Engineer: The site mixes greasy side chains with polar groups and exposed backbone, so a binder has to cover the former without stranding the latter away from water. The target is an ABC transporter related protein from Methanobacterium, and the binder is a 70-residue minibinder.

Target sequence: MNNDNSSIRLVDVWKIYKNGDEVTHSLADLNHTFQRGSMSIIYGPSGSGKSTFVRIVGLLENITMGQIFVNGTDTSQMSQQDKNSIIQREIGFVFRNENLIPTLSAFENVNLPMNNSDSTPTQELLKTVGFNDFKKYPNDLSKEEEIRVSIARAMVNNHSVLITDEPTGDLHRSEAAEIMNLLQDLNKSLNLTIILTTNNKKLGAYGDFLELEDGKFI

Starting binder: DVKEQFENFMLYVYIFLLIGSPKHQKKVYRAFRKLLEEMKDKGEITDEEFDEFMKKLKELYKKFEKLAKR

Backbone model:
């Protein structure tokens, strides 16, 4: 195992939810190494644990058991403040469903997480994702355009990892291909580590394929 | 579903507040407060949902505001 090139490494990772007497094993003994600059496609049907996987790998929820290493550092014993520092520096997110703030323009959405007054990176990122109508509001965007803006927003602080949850789920086939090509271009040109979940098995051709079923890699 | 949409927004609020600057955190808080106010004014959420969502937003903002002062 080559830990000197790892971005995120999962060791015996479990996530268990309890609701009264009901126990759900949302993730069950996951083991995998996501290499720096890799593009991984995690396929799973509805209910397979994809959304839980995104939040856990992104350090947004605590695991029940196991270890998650980010750039070789074991995060399992960290305070939430130390985990938050890693998220802030390293990880951008695009969650399932469009999540742009409809009262903000595309530019304002991308700029919102940015902690400085220089908007040059915001404009450059929007152009990089192929979007030029900076002052449009989400209600005037196509679903593909919303996803492009969401990707730009996720990258505004120069994150090394992009975690996406079903980013093309509502797109026609040709639009989905355009988004996947964009993600491949970002992966290659920026050496961006991409972890993408999908319920579309055909997207596996775009990267390193993993299958998630009932919270397990199969 | 309005609750699922709000939960997704709260994940983004959490992520954006991680930057840690009080000025930035206030900007994020105001953006999401305004969103909730407009959803209420348009009838997209009930008064009860607005109060619940605003309470959660304020609690999260206060948590990060406290951390930024350390």
């Amino acid at each position: 195992m080559n830990n000197d090139n790892s971005s995120i490494r999962l060791v015996d990772v479990w996530k268990i939810y309890k609701n009264g007497d009901e126990v759900t094993h949302s993730l069950a003994d996951l083991n995998h190494t996501f290499q720096r600059g890799s593009m991984s496609i995690i396929y799973g049907p509805s209910g397979s644990g994809k959304s839980t996987f995104v939040r856990i790998v992104g350090l947004l929820e605590n695991i029940t058991m196991g270890q998650i290493f980010v750039n070789g550092t074991d995060t399992s014993q960290m305070s939430q403040q130390d985990k938050n520092s890693i998220i802030q520096r390293e990880i951008g997110f695009v969650f399932r469903n469009e999540n742009l703030i409809p009262t903000l323009s595309a530019f304002e959405n991308v700029n919102l997480p940015m902690n400085n007054s220089d908007s040059t990176p915001t404009q450059e990122l929007l152009k990089t994702v192929g979007f030029n109508d900076f002052k449009k509001y989400p209600n005037d965007l196509s679903k593909e355009e919303e996803i492009r803006v969401s990707i730009a927003r996720a990258m505004v602080n120069n994150h090394s990892v992009l975690i996406t949850d079903e980013p093309t789920g509502d797109l026609h086939r040709s639009e989905a291909a355009e988004i996947m090509n964009l993600l491949q271009d970002l992966n290659k040109s920026l050496n961006l580590t991409i972890i993408l979940t999908t319920n579309n098995k055909k997207l596996g051709a775009y990267g390193d394929f993993l299958e998630l079923e009932d919270g397990k890699f199969i | 579903d309005v609750k699922e949409q709000f939960e997704n927004f709260m994940l983004y609020v959490y992520i954006f507040l991680l930057i840690g600057s009080p000025k930035h955190q206030k900007k994020v808080y105001r953006a999401f407060r305004k969103l909730l106010e407009e959803m209420k004014d348009k009838g997209e959420i009930t008064d009860e949902e607005f109060d619940e969502f605003m309470k959660k937003l304020k609690e999260l903002y206060k948590k990060f505001e406290k951390l930024a002062k350390r």

Analyst: All structures and outcomes here are computed, and none is measured.

Engineer: How does the binder mutant with Asn8 to Trp and Leu18 to Ser compare with the start in affinity?

Analyst: It falls short in the prediction. Trp8 trades a hydrogen bond to the target's Arg96 backbone for packing against Ser51, Val54 and Phe95. Ser18 keeps target Asn84 but loses Ile87. Either loss could be responsible.

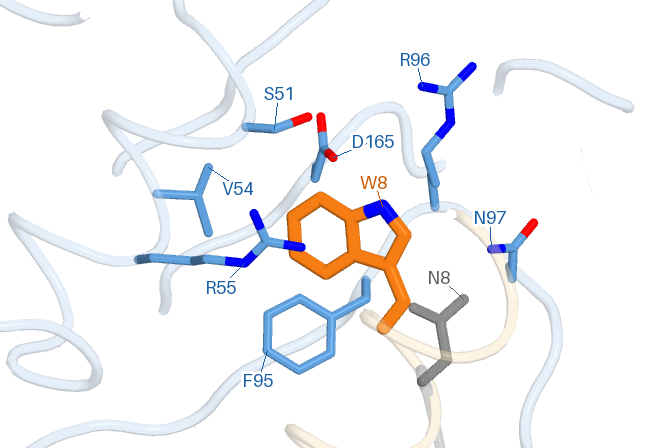
Asn8 to Trp near target Ser51, Val54, Phe95 and Arg96, with the old side chain gray, the new orange and target residues blue. Only one of the repeated predictions is pictured each time, with dashes for its possible hydrogen bonds; the text follows the consensus of the predictions, so the two can differ.

Engineer: Tighter or looser after Ile15 to Met and Val28 to Phe?

Analyst: Far looser, as modelled. Ile15 originally rests against target Leu60, Phe93 and Phe95, and Val28 against target Leu112. The mutant cannot be placed reliably, so its contacts offer no explanation.

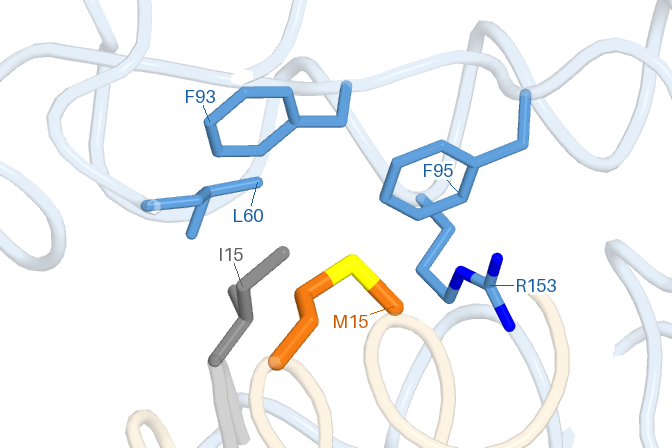
Ile15 to Met, with target Leu60, Phe93 and Phe95.

Engineer: Does Ile19 to Leu weaken or strengthen the association?

Analyst: It is predicted to weaken it. The side chain moves from target Asn115 to Gln88 and Pro113. The two residues are isomers, so shape probably matters here.

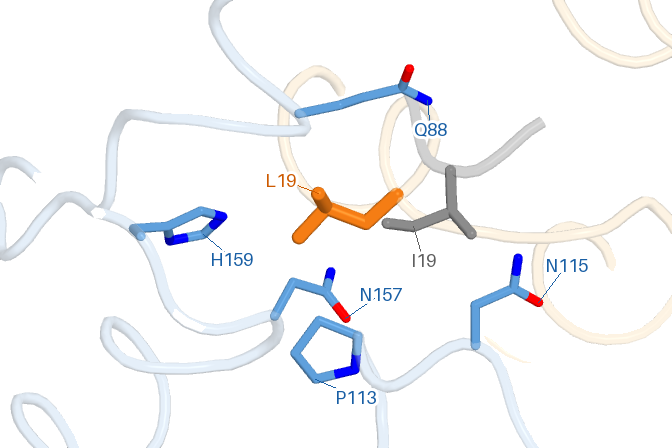
Ile19 to Leu, with target Gln88, Pro113 and Asn115.

Engineer: Might Ile15 to Met alone bind more poorly?

Analyst: No, similar binding is expected, and the start remains the running best. Met15 keeps target Leu60 and Phe95 while losing Phe93. This suggests that the earlier large drop comes from Phe28, alone or combined with Met15.

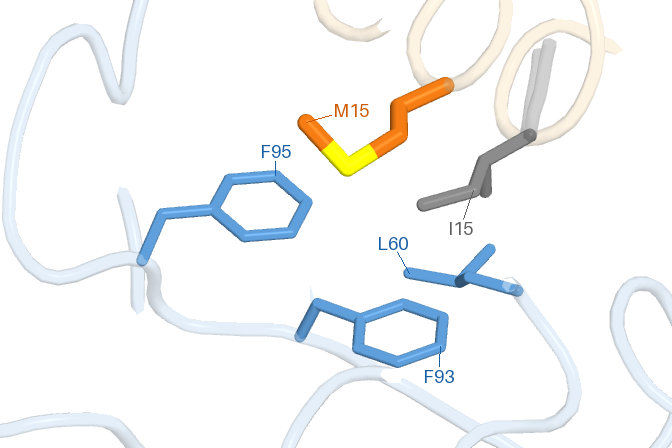
Ile15 to Met beside target Leu60, Phe93 and Phe95.

Engineer: Up, down or flat: how does Asn8 to Arg affect binding?

Analyst: Up, by prediction, making this the running best. The hydrogen bond to the target's Arg96 backbone gives way to a salt bridge with its Glu98. Arginine's reach and positive charge plausibly suit that carboxylate.

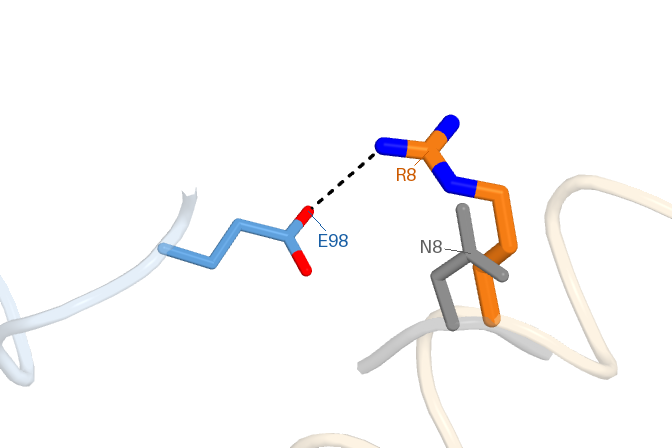
Asn8 to Arg near target Glu98, with the old binder laid onto the new pose.

Engineer: How does Phe16 to Val with Ala31 to Val compare with the running best?

Analyst: Its computed affinity falls far short. Phe16 nestles among target Asn99, Leu100, Ile101, Leu112 and Arg153, whereas Val16 only grazes Leu112. Binder position 31 exchanges target Thr103 and Leu104 for Ile101, and the binder shifts. Losing the ring is a likely cause, though not isolated.

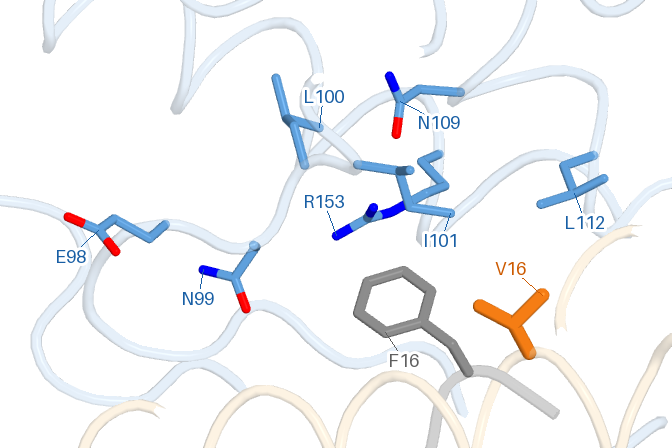
Phe16 to Val, with target Asn99, Ile101, Leu112 and Arg153.

Engineer: Tighter or looser after Lys23 to Asn?

Analyst: Looser, in the prediction. Lys23 brushes target Asn115, Asn116 and Ser117, while Asn23 finds no lasting partner. The binder resettles, moving its Tyr12 hydrogen bond from the target's Leu100 backbone to that of Phe95. Asparagine may be too short, although such faint contacts explain little.

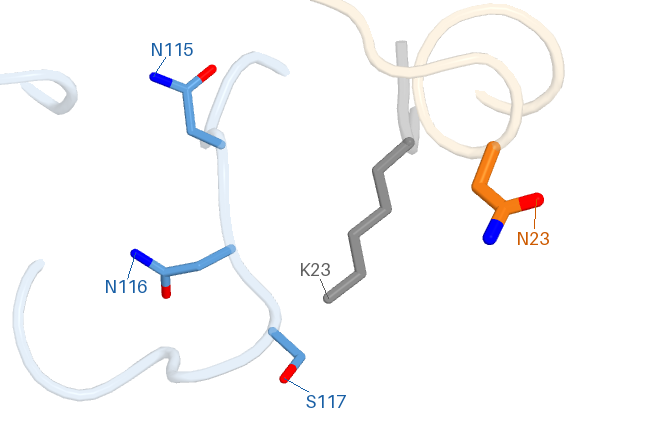
Lys23 to Asn, with target Asn115, Asn116 and Ser117.

Engineer: Do Ile15 to Arg and Phe16 to Glu weaken or strengthen the association?

Analyst: They weaken it greatly, as modelled. Arg15 retains target Leu60 and Phe95, adding Phe93 and a hydrogen bond to the Ile91 backbone. Glu16 abandons the ring's contacts and merely skims target Pro113, and the binder moves. Placing charges against largely nonpolar surface is probably costly.

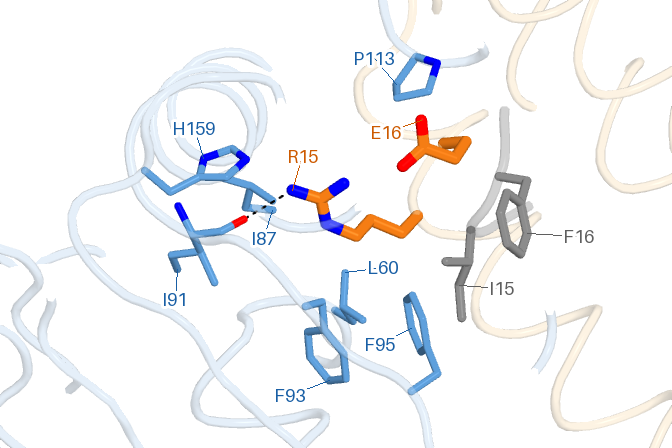
Ile15 to Arg and Phe16 to Glu, with target Leu60, Ile91, Phe95 and Pro113.

Engineer: Might Phe16 to Tyr, Lys23 to Arg, Lys34 to Leu and Glu38 to Lys together bind more poorly?

Analyst: Yes, poorer binding is expected. Tyr16 hydrogen-bonds to the target backbone at Glu98 and Asn99 but loses Leu100, Leu112 and Arg153. Arg23 lies against target Asn115 and Asn116, while binder positions 34 and 38 meet target Thr103 as before. The hydroxyl may draw the ring out of place.

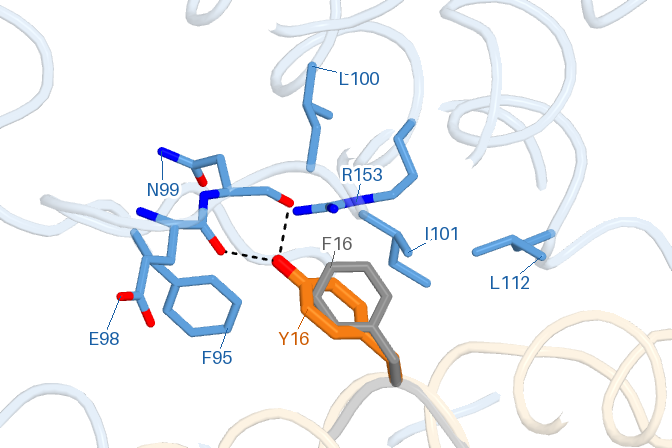
Phe16 to Tyr, with target Glu98, Asn99, Ile101 and Leu112.

Engineer: Up, down or flat for Tyr12 to Phe with Gly20 to Ala?

Analyst: Predicted binding goes up, and both join the running best. Phe12 gives up the hydrogen bond to the target's Leu100 backbone, keeps its Glu98 and gains its Pro102. Gly20 hardly meets target Gln88 and Leu112, whereas Ala20 makes a backbone hydrogen bond to the first and leans on the second. Either substitution could supply the gain.

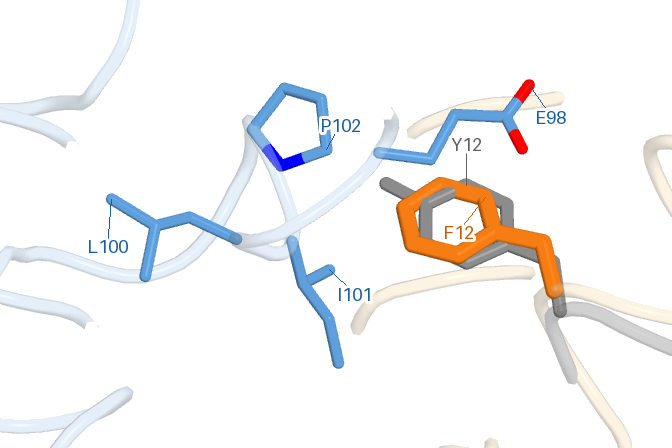
Tyr12 to Phe, with target Glu98, Leu100 and Pro102.

Engineer: How does the mutant with Leu18 to Val, Glu38 to Gln, Leu67 to Glu and Arg70 to Gln compare?

Analyst: It outperforms the running best in predicted affinity, so all four are carried forward. Val18 preserves leucine's contacts with target Leu60, Asn84, Ile87 and Gln88, and Gln38 stays marginal at target Thr103. Glu67 settles against target Gln81 as Gln70 eases away. These modest changes do not single out a cause.

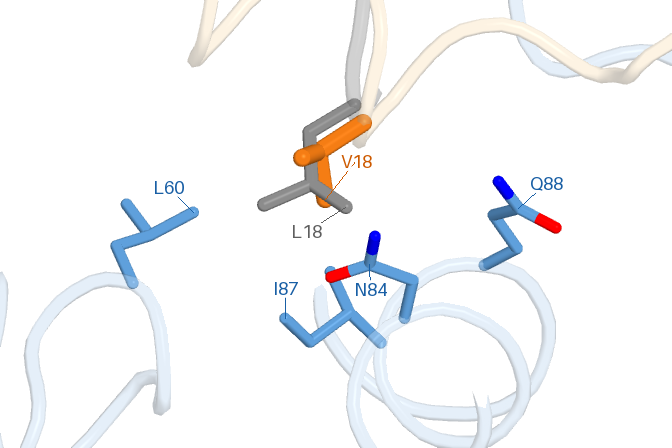
Leu18 to Val, with target Leu60, Asn84, Ile87 and Gln88.

Engineer: Tighter or looser after Tyr14 to Trp and Lys23 to Arg?

Analyst: Neither, really, in the prediction, so the running best stands. Trp14 replaces a hydrogen bond to target Gln80 with packing against it and Leu60. Arg23 lies along target Asn115 and Asn116 without lysine's bond to the Asn116 backbone. New packing may offset the lost bonds.

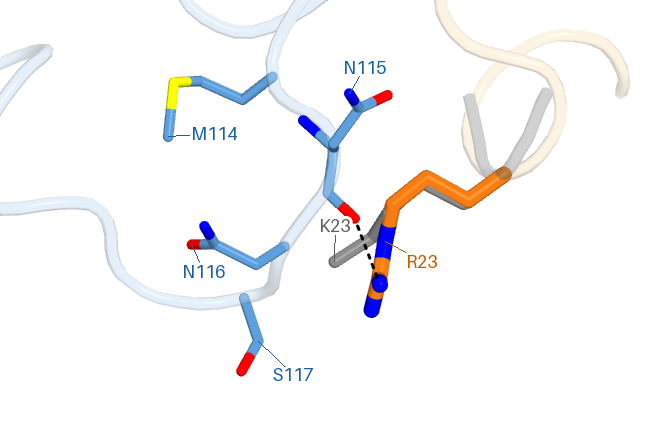
Lys23 to Arg, with target Asn115 and Asn116.

Engineer: Does His24 to Asn weaken or strengthen the association?

Analyst: It is computed to do neither, and is not kept. Like histidine, Asn24 hydrogen-bonds to the target backbone at Asn111 and Leu112, and it bonds to target Met114 instead of resting on it. An amide apparently does the same polar job.

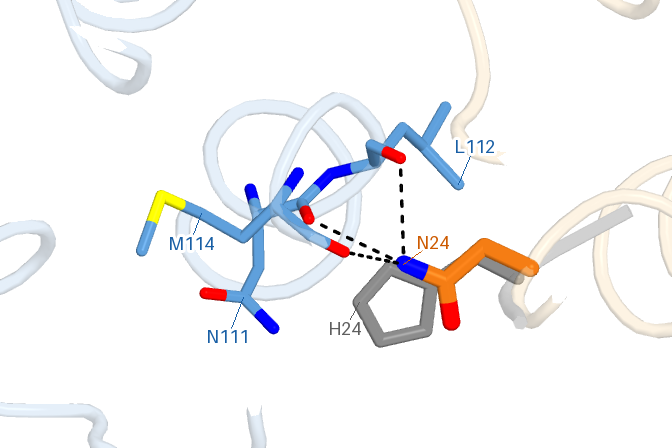
His24 to Asn, with target Asn111, Leu112 and Met114.

Engineer: Might Ile15 to Phe, Lys23 to Tyr, Lys27 to Trp and Phe64 to Trp bind more poorly?

Analyst: Yes, that is the prediction. Phe15 adds target Phe93 and Arg153, and Trp64 meets target Asn84 more fully. However, Tyr23 loses target Asn115 and the bond to the Asn116 backbone, and Trp27 loses target Leu104. The binder's Phe16 also parts from target Arg153, so the added bulk may disturb neighbouring contacts.

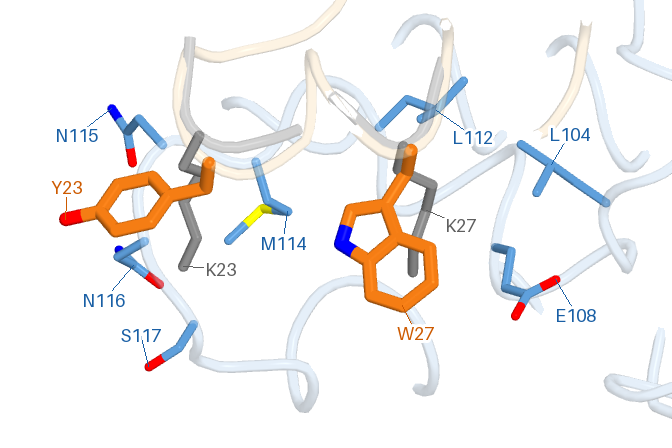
Lys23 to Tyr and Lys27 to Trp, with target Leu104, Asn115 and Asn116.

Engineer: Up, down or flat for Phe16 to Tyr with Ser21 to Gly?

Analyst: Sharply down, as computed. Tyr16 gains a hydrogen bond to target Asn109 but loses Asn99 and Leu100. Ser21 bonds to the target backbone at Leu112 and Met114 and touches Asn115, while Gly21 only brushes target Gln88. A floppier binder loop may compound the altered ring packing.

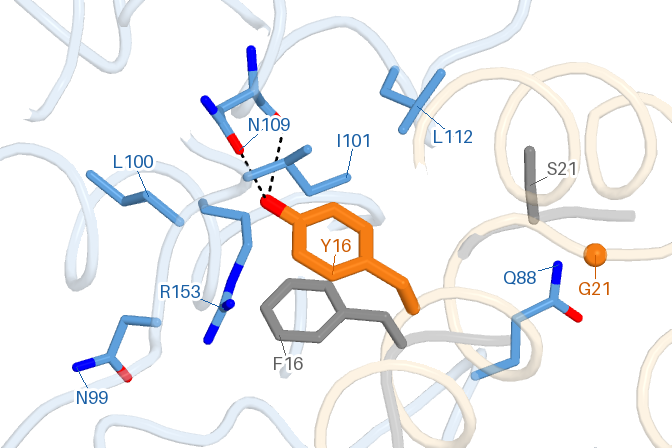
Phe16 to Tyr and Ser21 to Gly, with target Gln88, Asn109 and Leu112.

Engineer: How does Lys23 to Arg alone compare with the running best?

Analyst: It matches it closely in predicted affinity, and lysine stays. The hydrogen bond moves from the target's Asn116 backbone to that of Asn115. Either long, positive side chain seems to suit this loop.

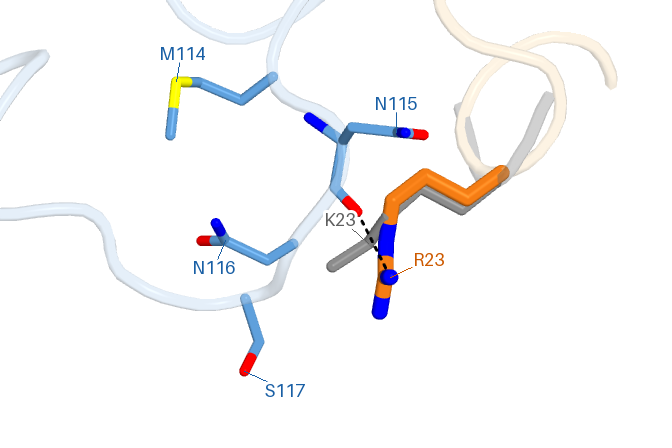
Lys23 to Arg beside target Met114 through Ser117.

Engineer: Tighter or looser after Ile15 to Thr and Leu35 to Val?

Analyst: Neither, as modelled, and the pair is not kept. Thr15 holds target Phe95 but loses Leu60, while Val35 keeps target Pro102 and adds Thr103. The effects may be small or may cancel.

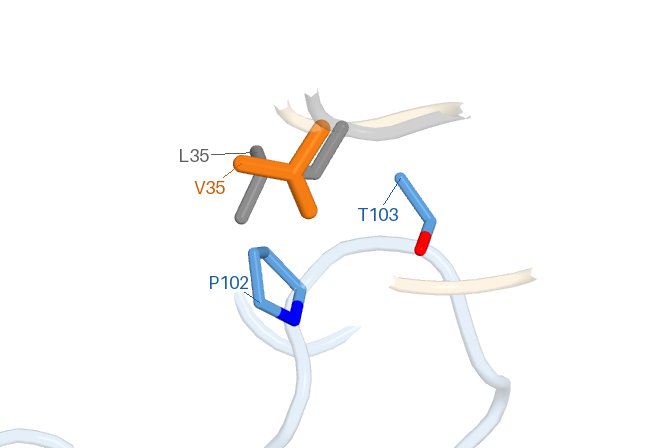
Leu35 to Val, with target Pro102 and Thr103.

Engineer: Which design is best overall?

Analyst: The one carrying Asn8 to Arg, Tyr12 to Phe, Leu18 to Val, Gly20 to Ala, Glu38 to Gln, Leu67 to Glu and Arg70 to Gln. Its predicted binding is far better than the start's, with a confidently modelled interface.

Final binder: DVKEQFERFMLFVYIFLVIASPKHQKKVYRAFRKLLEQMKDKGEITDEEFDEFMKKLKELYKKFEKEAKQ

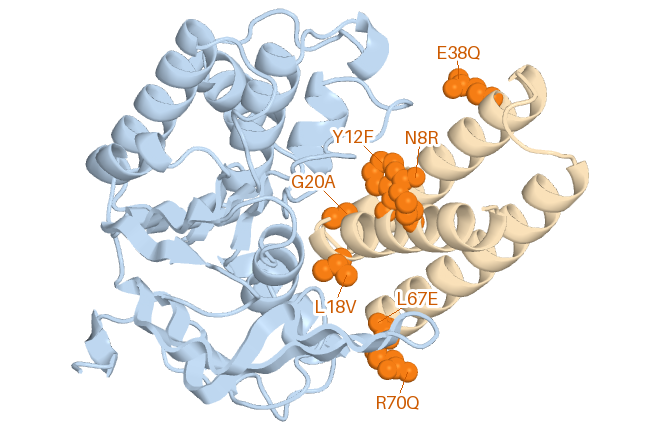
The final complex, with the target pale blue, the binder pale orange and side chains that differ from the start as orange spheres.

Engineer: What does this target want from a binder?

Analyst: The predictions favor a nonpolar face on the binder's first helix: Phe16 against target Ile101, Leu112 and Arg153, supported by Phe12, Ile15, Val18 and Ile19. Binder Arg8, paired with target Glu98, is the only gain traced to a single substitution.

They also favor hydrogen bonds to the target backbone from Asn111 to Asn116, supplied by the binder's Ser21, His or Asn at 24, and Lys or Arg at 23, with a small Ala20 alongside. Binder position 15 looks fairly tolerant, accepting Met and, together with Val35, Thr.

In the binder, the predictions argue against Leu19 and Asn23. They also discourage replacing Phe16, enlarging Val28 to Phe, and trimming position 18 to Ser or Ser21 to Gly, though those warnings all rest on combined substitutions.